# A nanobody against an MbtH family protein, substitution by substitution

The surface covered by the binder was a stretch of β-strands bearing aromatic side chains, bordered by a loop rich in aspartate. It belonged to an MbtH family protein from *Streptomyces triticirhizae*, and the binder was a nanobody (VHH). Every structure here was computed, and every verdict reflects a predicted interface, not a measured affinity.

Target sequence: MDSITAYARYDADWHIFVHEGDRSLGYCAGHPEEEFDPEDGTAALREGGWEVTGPWVEVPADAPDAEEGQWAAPVVRIAPETETVL

Starting nanobody: QVQLQESGGGLVQPGGSLRLSCTASESISKFDSVGWYRQISGKERELVARIIISNGYTDYSDSVKGRFTITRDNTKNTVYLQMNSLKRGDTAVYYCNAILDEGGRFRSIWGQGTQVTVSS

A model of the two together, with the target as the first chain:
Amino acid sequence: MDSITAYARYDADWHIFVHEGDRSLGYCAGHPEEEFDPEDGTAALREGGWEVTGPWVEVPADAPDAEEGQWAAPVVRIAPETETVL
Amino acid sequence: QVQLQESGGGLVQPGGSLRLSCTASESISKFDSVGWYRQISGKERELVARIIISNGYTDYSDSVKGRFTITRDNTKNTVYLQMNSLKRGDTAVYYCNAILDEGGRFRSIWGQGTQVTVSS
Repeated sequence: MDSITAYARYDADWHIFVHEGDRSLGYCAGHPEEEFDPEDGTAALREGGWEVTGPWVEVPADAPDAEEGQWAAPVVRIAPETETVL
Repeated sequence: QVQLQESGGGLVQPGGSLRLSCTASESISKFDSVGWYRQISGKERELVARIIISNGYTDYSDSVKGRFTITRDNTKNTVYLQMNSLKRGDTAVYYCNAILDEGGRFRSIWGQGTQVTVSS
């Protein structure tokens, strides 16, 4: 069971990428303010089908290709429980 | 190396319409999102409209909801912004932006901008 992590990067808006290891699973867009707001990040992920399961943390520059101002949080996929009643 | 070319800007009267085009030098199916931003003179660049390529979800700023529509044509590698009921406050340089995640490498690509002027 691999962990799934959301990574947020800013350019005019926050852009949030969802990864399981090297595999890209999804993308969500966040708010326009340059100061990161974890509540907006969590809401964007939920709208995209992801539940944040831990704190947002600023990612240190020791990771490969890490950039200043990058944020990360652990997530899980919200189960696609929609059985169509129609 | 990926390039975005905007077109369709110009001078229009209040209440008029314009359609902006953003054509990519490669397939837009590779992007995570394509969006339109604008810079009103003296202000920071702000989101106007965005389309998330994987699922087609669109996102609009409150100031343009109901007036602007973002669409795409994958066969032409083009994203459009239909701008209806234009107001003087819509005067800005409009920029196309594409977001790409290349194996964890964040890329943000901007066009050169196209001027939209709403004036009577």

Residues are numbered sequentially along each chain, without an antibody numbering scheme. Substitutions always refer to the binder, and each variant was compared with the parent sequence, the best design up to that point.

In the starting model, binder D32 and S33 in CDR1 and I52 in CDR2 gathered around target Y27. From CDR3, I99, D101 and F106 covered target F17 and its neighbours. The target's loop, D11 to D13, met binder Y37, R50, S108 and W110.

## F106I and S108E

The variant combining F106I and S108E in CDR3 ranked far worse. Binder F106 had lain across target R9, D11, H15 and F17, while S108 had hydrogen-bonded to target D11. The variant could not be placed reliably, so its contacts were unknown. Isoleucine lacks a broad, flat ring, and glutamate would bring negative charge close to D11. Either could explain the loss.

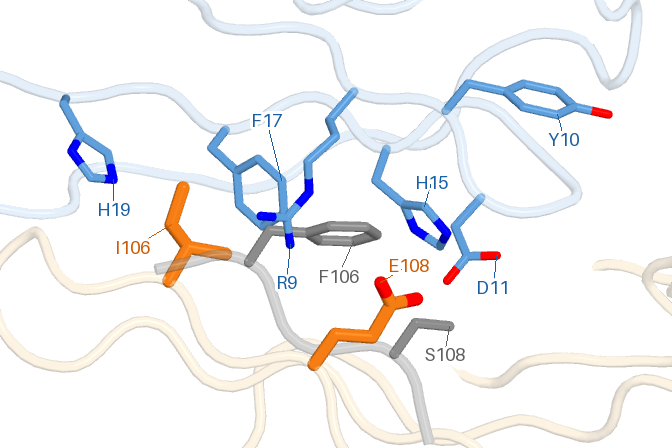
F106I and S108E near target R9, D11, H15 and F17, with old side chains gray, new ones orange and target residues blue. Here and below, any dashes link polar atoms that lie close in one sampled model; some don't hold up in repeat predictions, and the text doesn't count them.

## D32Y

With D32Y in CDR1, the nanobody was less likely to bind, by the model. The tyrosine kept the aspartate's contact with target Y27 and added a hydrogen bond to target S24, while binder R105 gained a salt bridge to target E67. However, binder D101 lost its contact with target F17 and its hydrogen bond to H19, and binder F106 left target H15. The larger side chain may have unsettled CDR3.

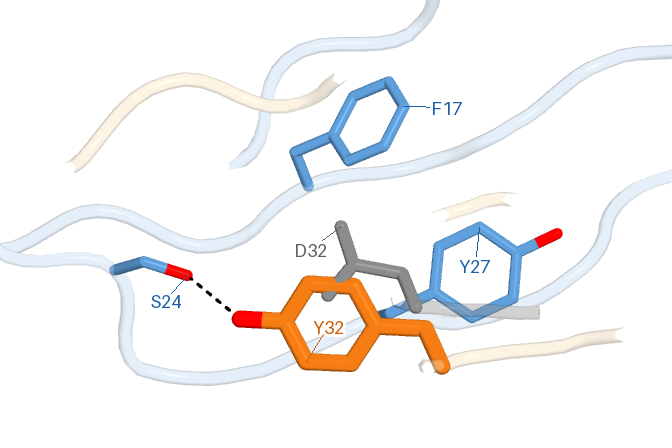
D32Y beside target F17, S24 and Y27.

## S33T and R50L

Pairing S33T in CDR1 with R50L in CDR2 was predicted to be very harmful. Binder S33 had hydrogen-bonded to target Y27, and R50 had formed a salt bridge with target D13 while touching A29. The variant had no dependable binding geometry. Leucine cannot pair with a carboxylate, making the missing salt bridge a plausible cause, although threonine's extra methyl might also have crowded Y27.

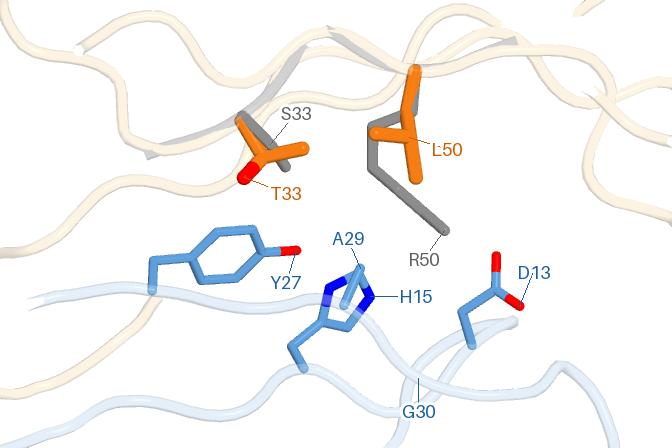
S33T and R50L laid onto the parent's pose, near target D13, Y27 and A29.

## F106T and S108D

F106T together with S108D ranked far lower than the parent sequence. Again the model settled on no trustworthy arrangement. Threonine would cover little of the patch around target H15 and F17 that binder F106 had occupied, and aspartate would replace a hydrogen-bond donor to target D11 with a like charge. Because these positions only ever changed together, their effects could not be separated.

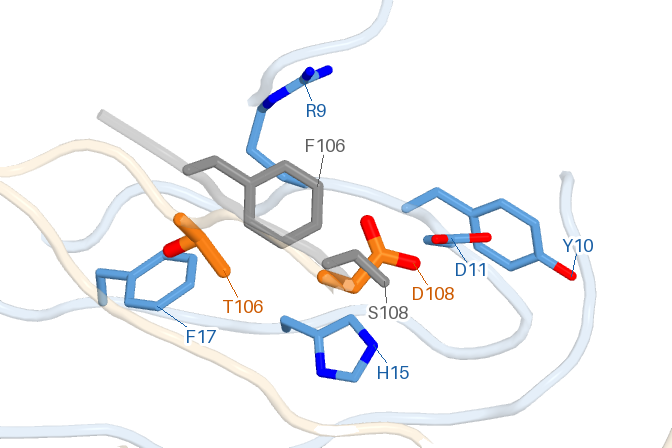
F106T and S108D laid onto the parent's pose, near target R9, D11, H15 and F17.

## S33P and Y57K

The variant carrying S33P in CDR1 and Y57K in CDR2 ranked worse. Proline still touched target Y27 but lacked serine's hydrogen bond, and neither residue at binder position 57 made a lasting contact. Binder D32 also lost target Y27, and F106 lost target H15. Proline restricts the backbone and may have bent CDR1 unfavourably, though a contribution from the lysine could not be excluded.

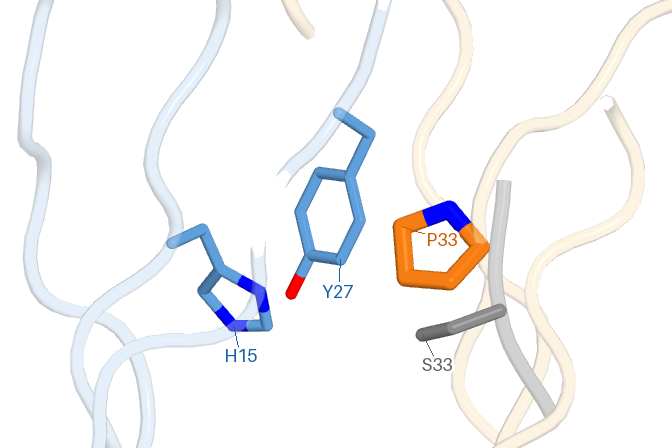
S33P beside target H15 and Y27.

## S54L and I99V

S54L in CDR2 with I99V in CDR3 ranked higher, and this variant became the parent sequence. Binder S54 had made no stable contact, whereas leucine grazed target L25 and G26. Valine kept isoleucine's contacts with target H15, F17 and Y27. Binder D32 now reached target F17, while the hydrogen bonds from binder S33 to target Y27 and binder D101 to target H19 disappeared.

A little more hydrophobic contact at the edge, or a closer fit around the smaller valine, may have outweighed those losses. Neither substitution was tested alone.

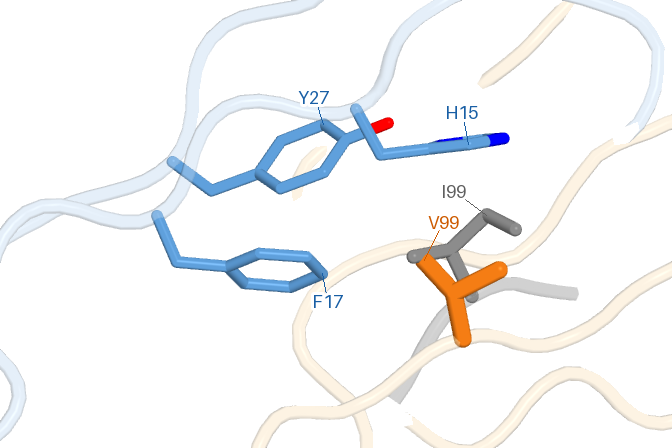
I99V among target H15, F17 and Y27.

## D32E

By the model, D32E made binding much less likely. Aspartate had touched both target F17 and Y27, but glutamate kept only Y27. Hydrogen bonds appeared from binder S33 to target Y27 and from binder D101 to target H19 and S24, yet did not compensate. Since the charge was unchanged, side-chain length was the likely problem.

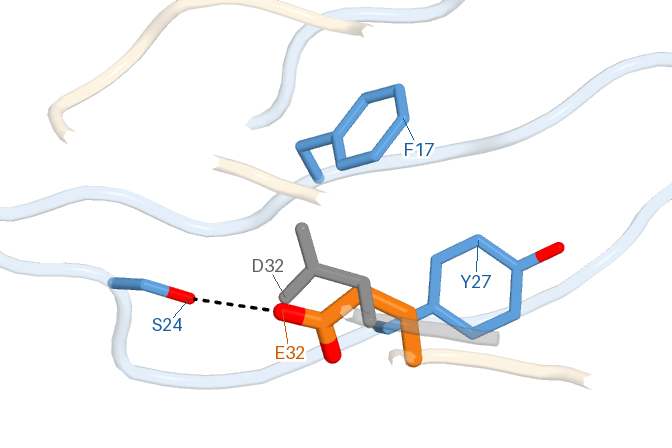
D32E beside target F17, S24 and Y27.

## S33A

S33A was predicted to be helpful and was carried forward. Serine had already lost its hydrogen bond to target Y27, and alanine preserved the remaining contact with that residue. Binder R50 gained a hydrogen bond to Y27. Removing a hydroxyl that no longer bonded to the target may have eased its burial and let the arginine approach.

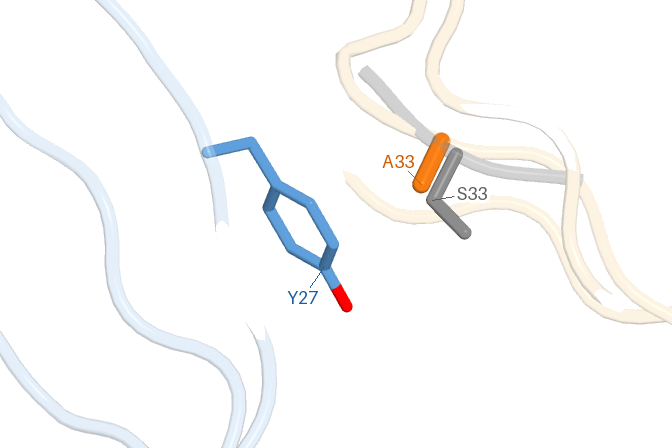
S33A against target Y27.

## D32E and D101Y

Combining D32E with D101Y in CDR3 gave a variant that ranked far worse. Binder D101 had rested against target F17 and H19. In a shifted pose, the tyrosine touched target Y7, H19 and D22 and hydrogen-bonded to Y7, but missed F17. Binder E32 kept target F17 and bonded to H19, giving up S24 and Y27.

Binder A33 also lost target Y27, and Y37 lost target D13. The new contacts thus appeared to come at the expense of established ones.

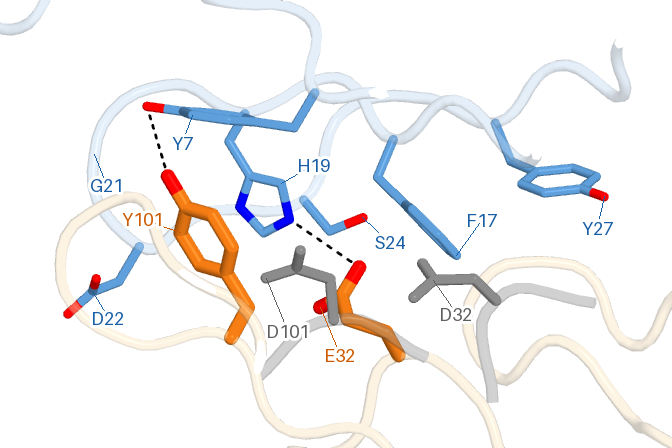
D32E and D101Y near target Y7, F17, H19, D22, S24 and Y27.

## D101Y

On its own, D101Y was also predicted to be strongly harmful. The nanobody adopted a different pose, in which the tyrosine hydrogen-bonded to target Y7 and lay against Y7, H19, G21 and D22. The aspartate's contact with target F17 was gone. In this background, the ring seemed to be accommodated only by moving the whole binder.

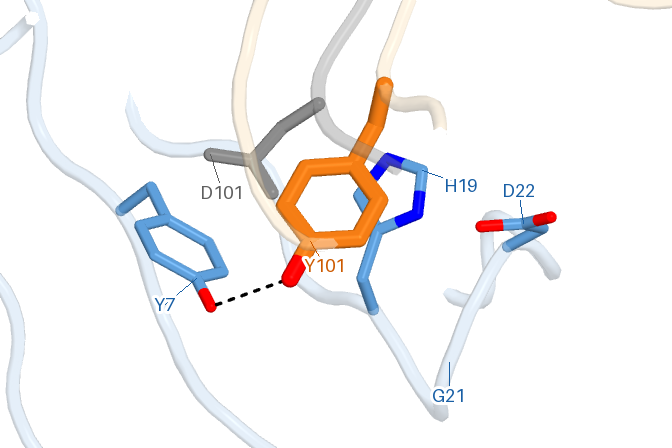
D101Y near target Y7, H19, G21 and D22, with the old binder laid onto the new pose.

## D101Y and E102V

D101Y accompanied by E102V ranked far lower as well. Neither glutamate nor valine at binder position 102 held a steady contact with the target. The tyrosine again favoured target Y7, H19 and D22 over F17, and the pose shifted. Binder D32 and A33 lost target Y27, and binder Y37 exchanged its packing against target D13 for D11. Removing the neighbouring charge did not rescue the tyrosine.

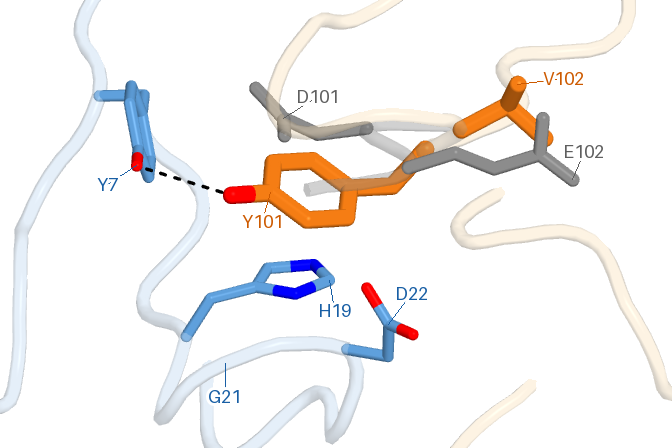
D101Y and E102V with target Y7, H19, G21 and D22, the old binder laid onto the new pose.

## Y57R and D101Y

With Y57R and D101Y, the nanobody was more likely to bind, by the model, and both substitutions entered the parent sequence. This time binder Y101 retained the aspartate's contacts with target F17 and H19, added Y7 and Q70, and hydrogen-bonded to Q70. Binder R57 brushed target E47 and G48, where Y57 had made no steady contact.

Since D101Y alone had fared poorly in the same parent, the change at position 57 made the difference. It may have favoured a pose in which the ring extended the existing interface, although such light contact with E47 hardly explained the reversal.

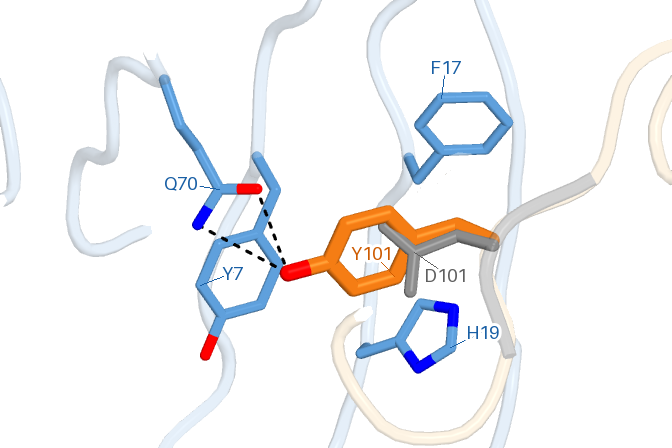
D101Y among target Y7, F17, H19 and Q70.

## G56D and Y101L

G56D in CDR2 with Y101L ranked much worse. Leucine kept target F17 and H19 and reached E68, but lost the tyrosine's contacts with Y7 and Q70. Binder R105 and F106 picked up target E67, and position 56 remained without a lasting contact. An aliphatic side chain may have filled this aromatic site poorly, but replacing a flexible glycine could also have strained CDR2.

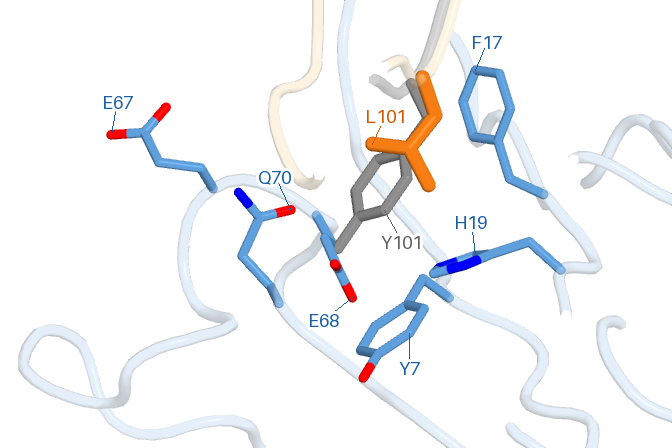
Y101L near target Y7, F17, H19, E68 and Q70.

## D32E and V34I

The model judged D32E with V34I, both in CDR1, to be very harmful. Glutamate retained the hydrogen bond to target S24 and the contact with Y27, but lost F17. Binder position 34 did not engage the target before or after, and a new salt bridge from binder R105 to target E67 brought no rescue. The result matched the earlier failure of D32E alone.

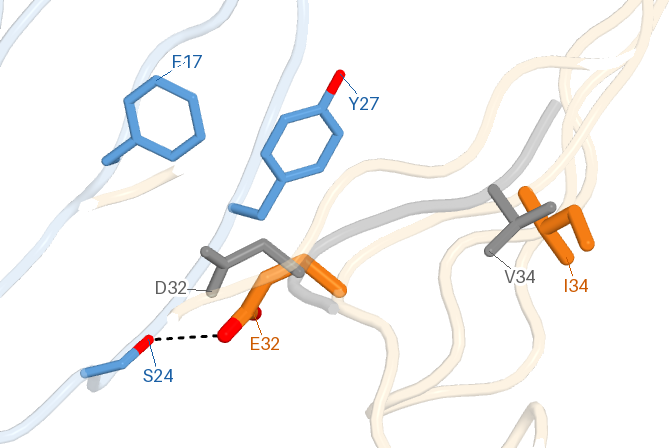
D32E and V34I, with target F17, S24 and Y27.

## R57I and L100T

R57I with L100T in CDR3 was predicted to be harmless, ranking about level with the parent sequence, which was retained. Isoleucine lost the arginine's faint contact with target E47 and G48, while threonine, like leucine, only skimmed target F17. A positive charge at binder position 57 therefore seemed unnecessary. Losing the original tyrosine there may have mattered more than gaining arginine.

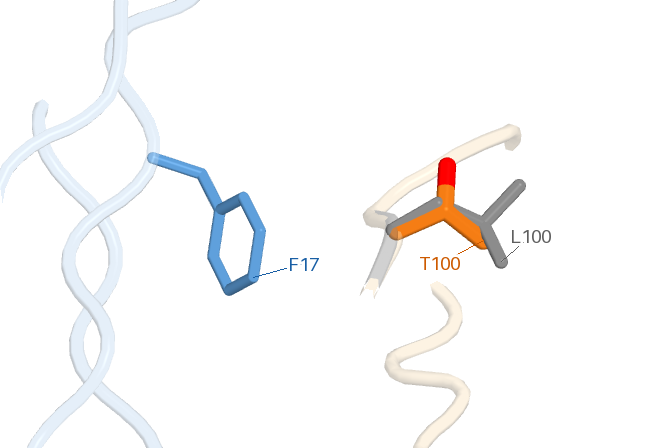
L100T beside target F17.

## L100A and Y101F

The ranking hardly moved with L100A and Y101F, and the parent sequence stayed. Alanine kept the marginal contact with target F17. Phenylalanine still lay against target Y7, F17 and H19, losing Q70 but making a backbone hydrogen bond to H19. This suggested that the ring mattered more than its hydroxyl.

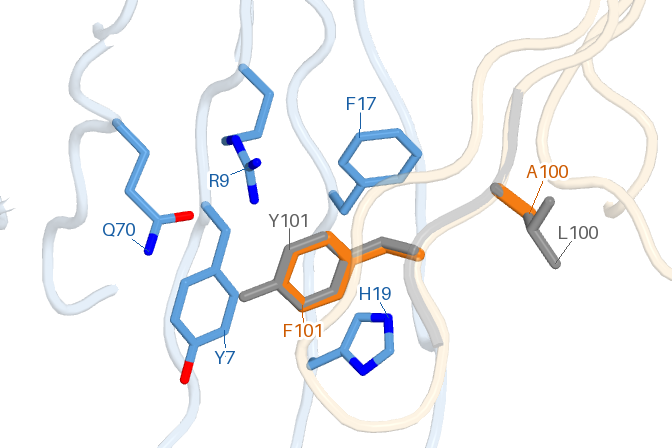
L100A and Y101F near target Y7, F17, H19 and Q70.

## L54E

L54E made the nanobody far less likely to bind, by the model. Binder L54 had by now settled against target L25, whereas the glutamate variant could not be positioned with confidence. A carboxylate is costly to bury beside a hydrophobic side chain, and the target's overall negative charge may have added repulsion.

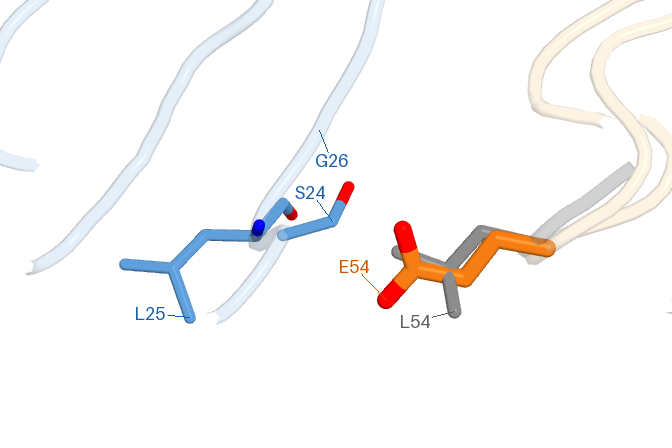
L54E laid onto the parent's pose, beside target S24, L25 and G26.

## The final design

The best design carried S33A, S54L, Y57R, I99V and D101Y. It ranked far higher than the starting nanobody, and its interface was predicted with confidence.

Final nanobody: QVQLQESGGGLVQPGGSLRLSCTASESISKFDAVGWYRQISGKERELVARIIILNGRTDYSDSVKGRFTITRDNTKNTVYLQMNSLKRGDTAVYYCNAVLYEGGRFRSIWGQGTQVTVSS

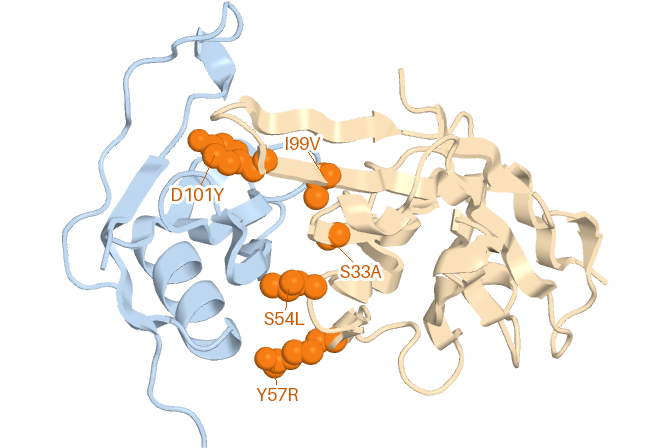
The final complex, with the target pale blue, the binder pale orange and side chains that differ from the start shown as orange spheres.

## What this target wants from a binder

The predictions favoured compact side chains against target F17 and Y27: aspartate at binder position 32, alanine at 33 and valine at 99, with I52 alongside. They favoured aromatic rings nearby, with binder F106 over target H15 and F17, and tyrosine or phenylalanine at 101 against target Y7, F17 and H19. Tyrosine at 101 helped only once binder Y57 had been replaced. Leucine at binder position 54 suited target L25, while position 100 tolerated smaller residues.

At the acidic loop, the preferred designs kept hydrogen-bond donors and a positive charge: binder S108 and W110 for target D11, and binder Y37 and R50 for target D13.

The predictions argued against longer side chains at binder position 32 and glutamate at 54. On the weaker evidence of paired substitutions, they also disfavoured acids at 108, proline at 33, and losing R50 or the rings at 101 and 106. New polar contacts did not pay when they came with a loss of packing around target F17 and Y27.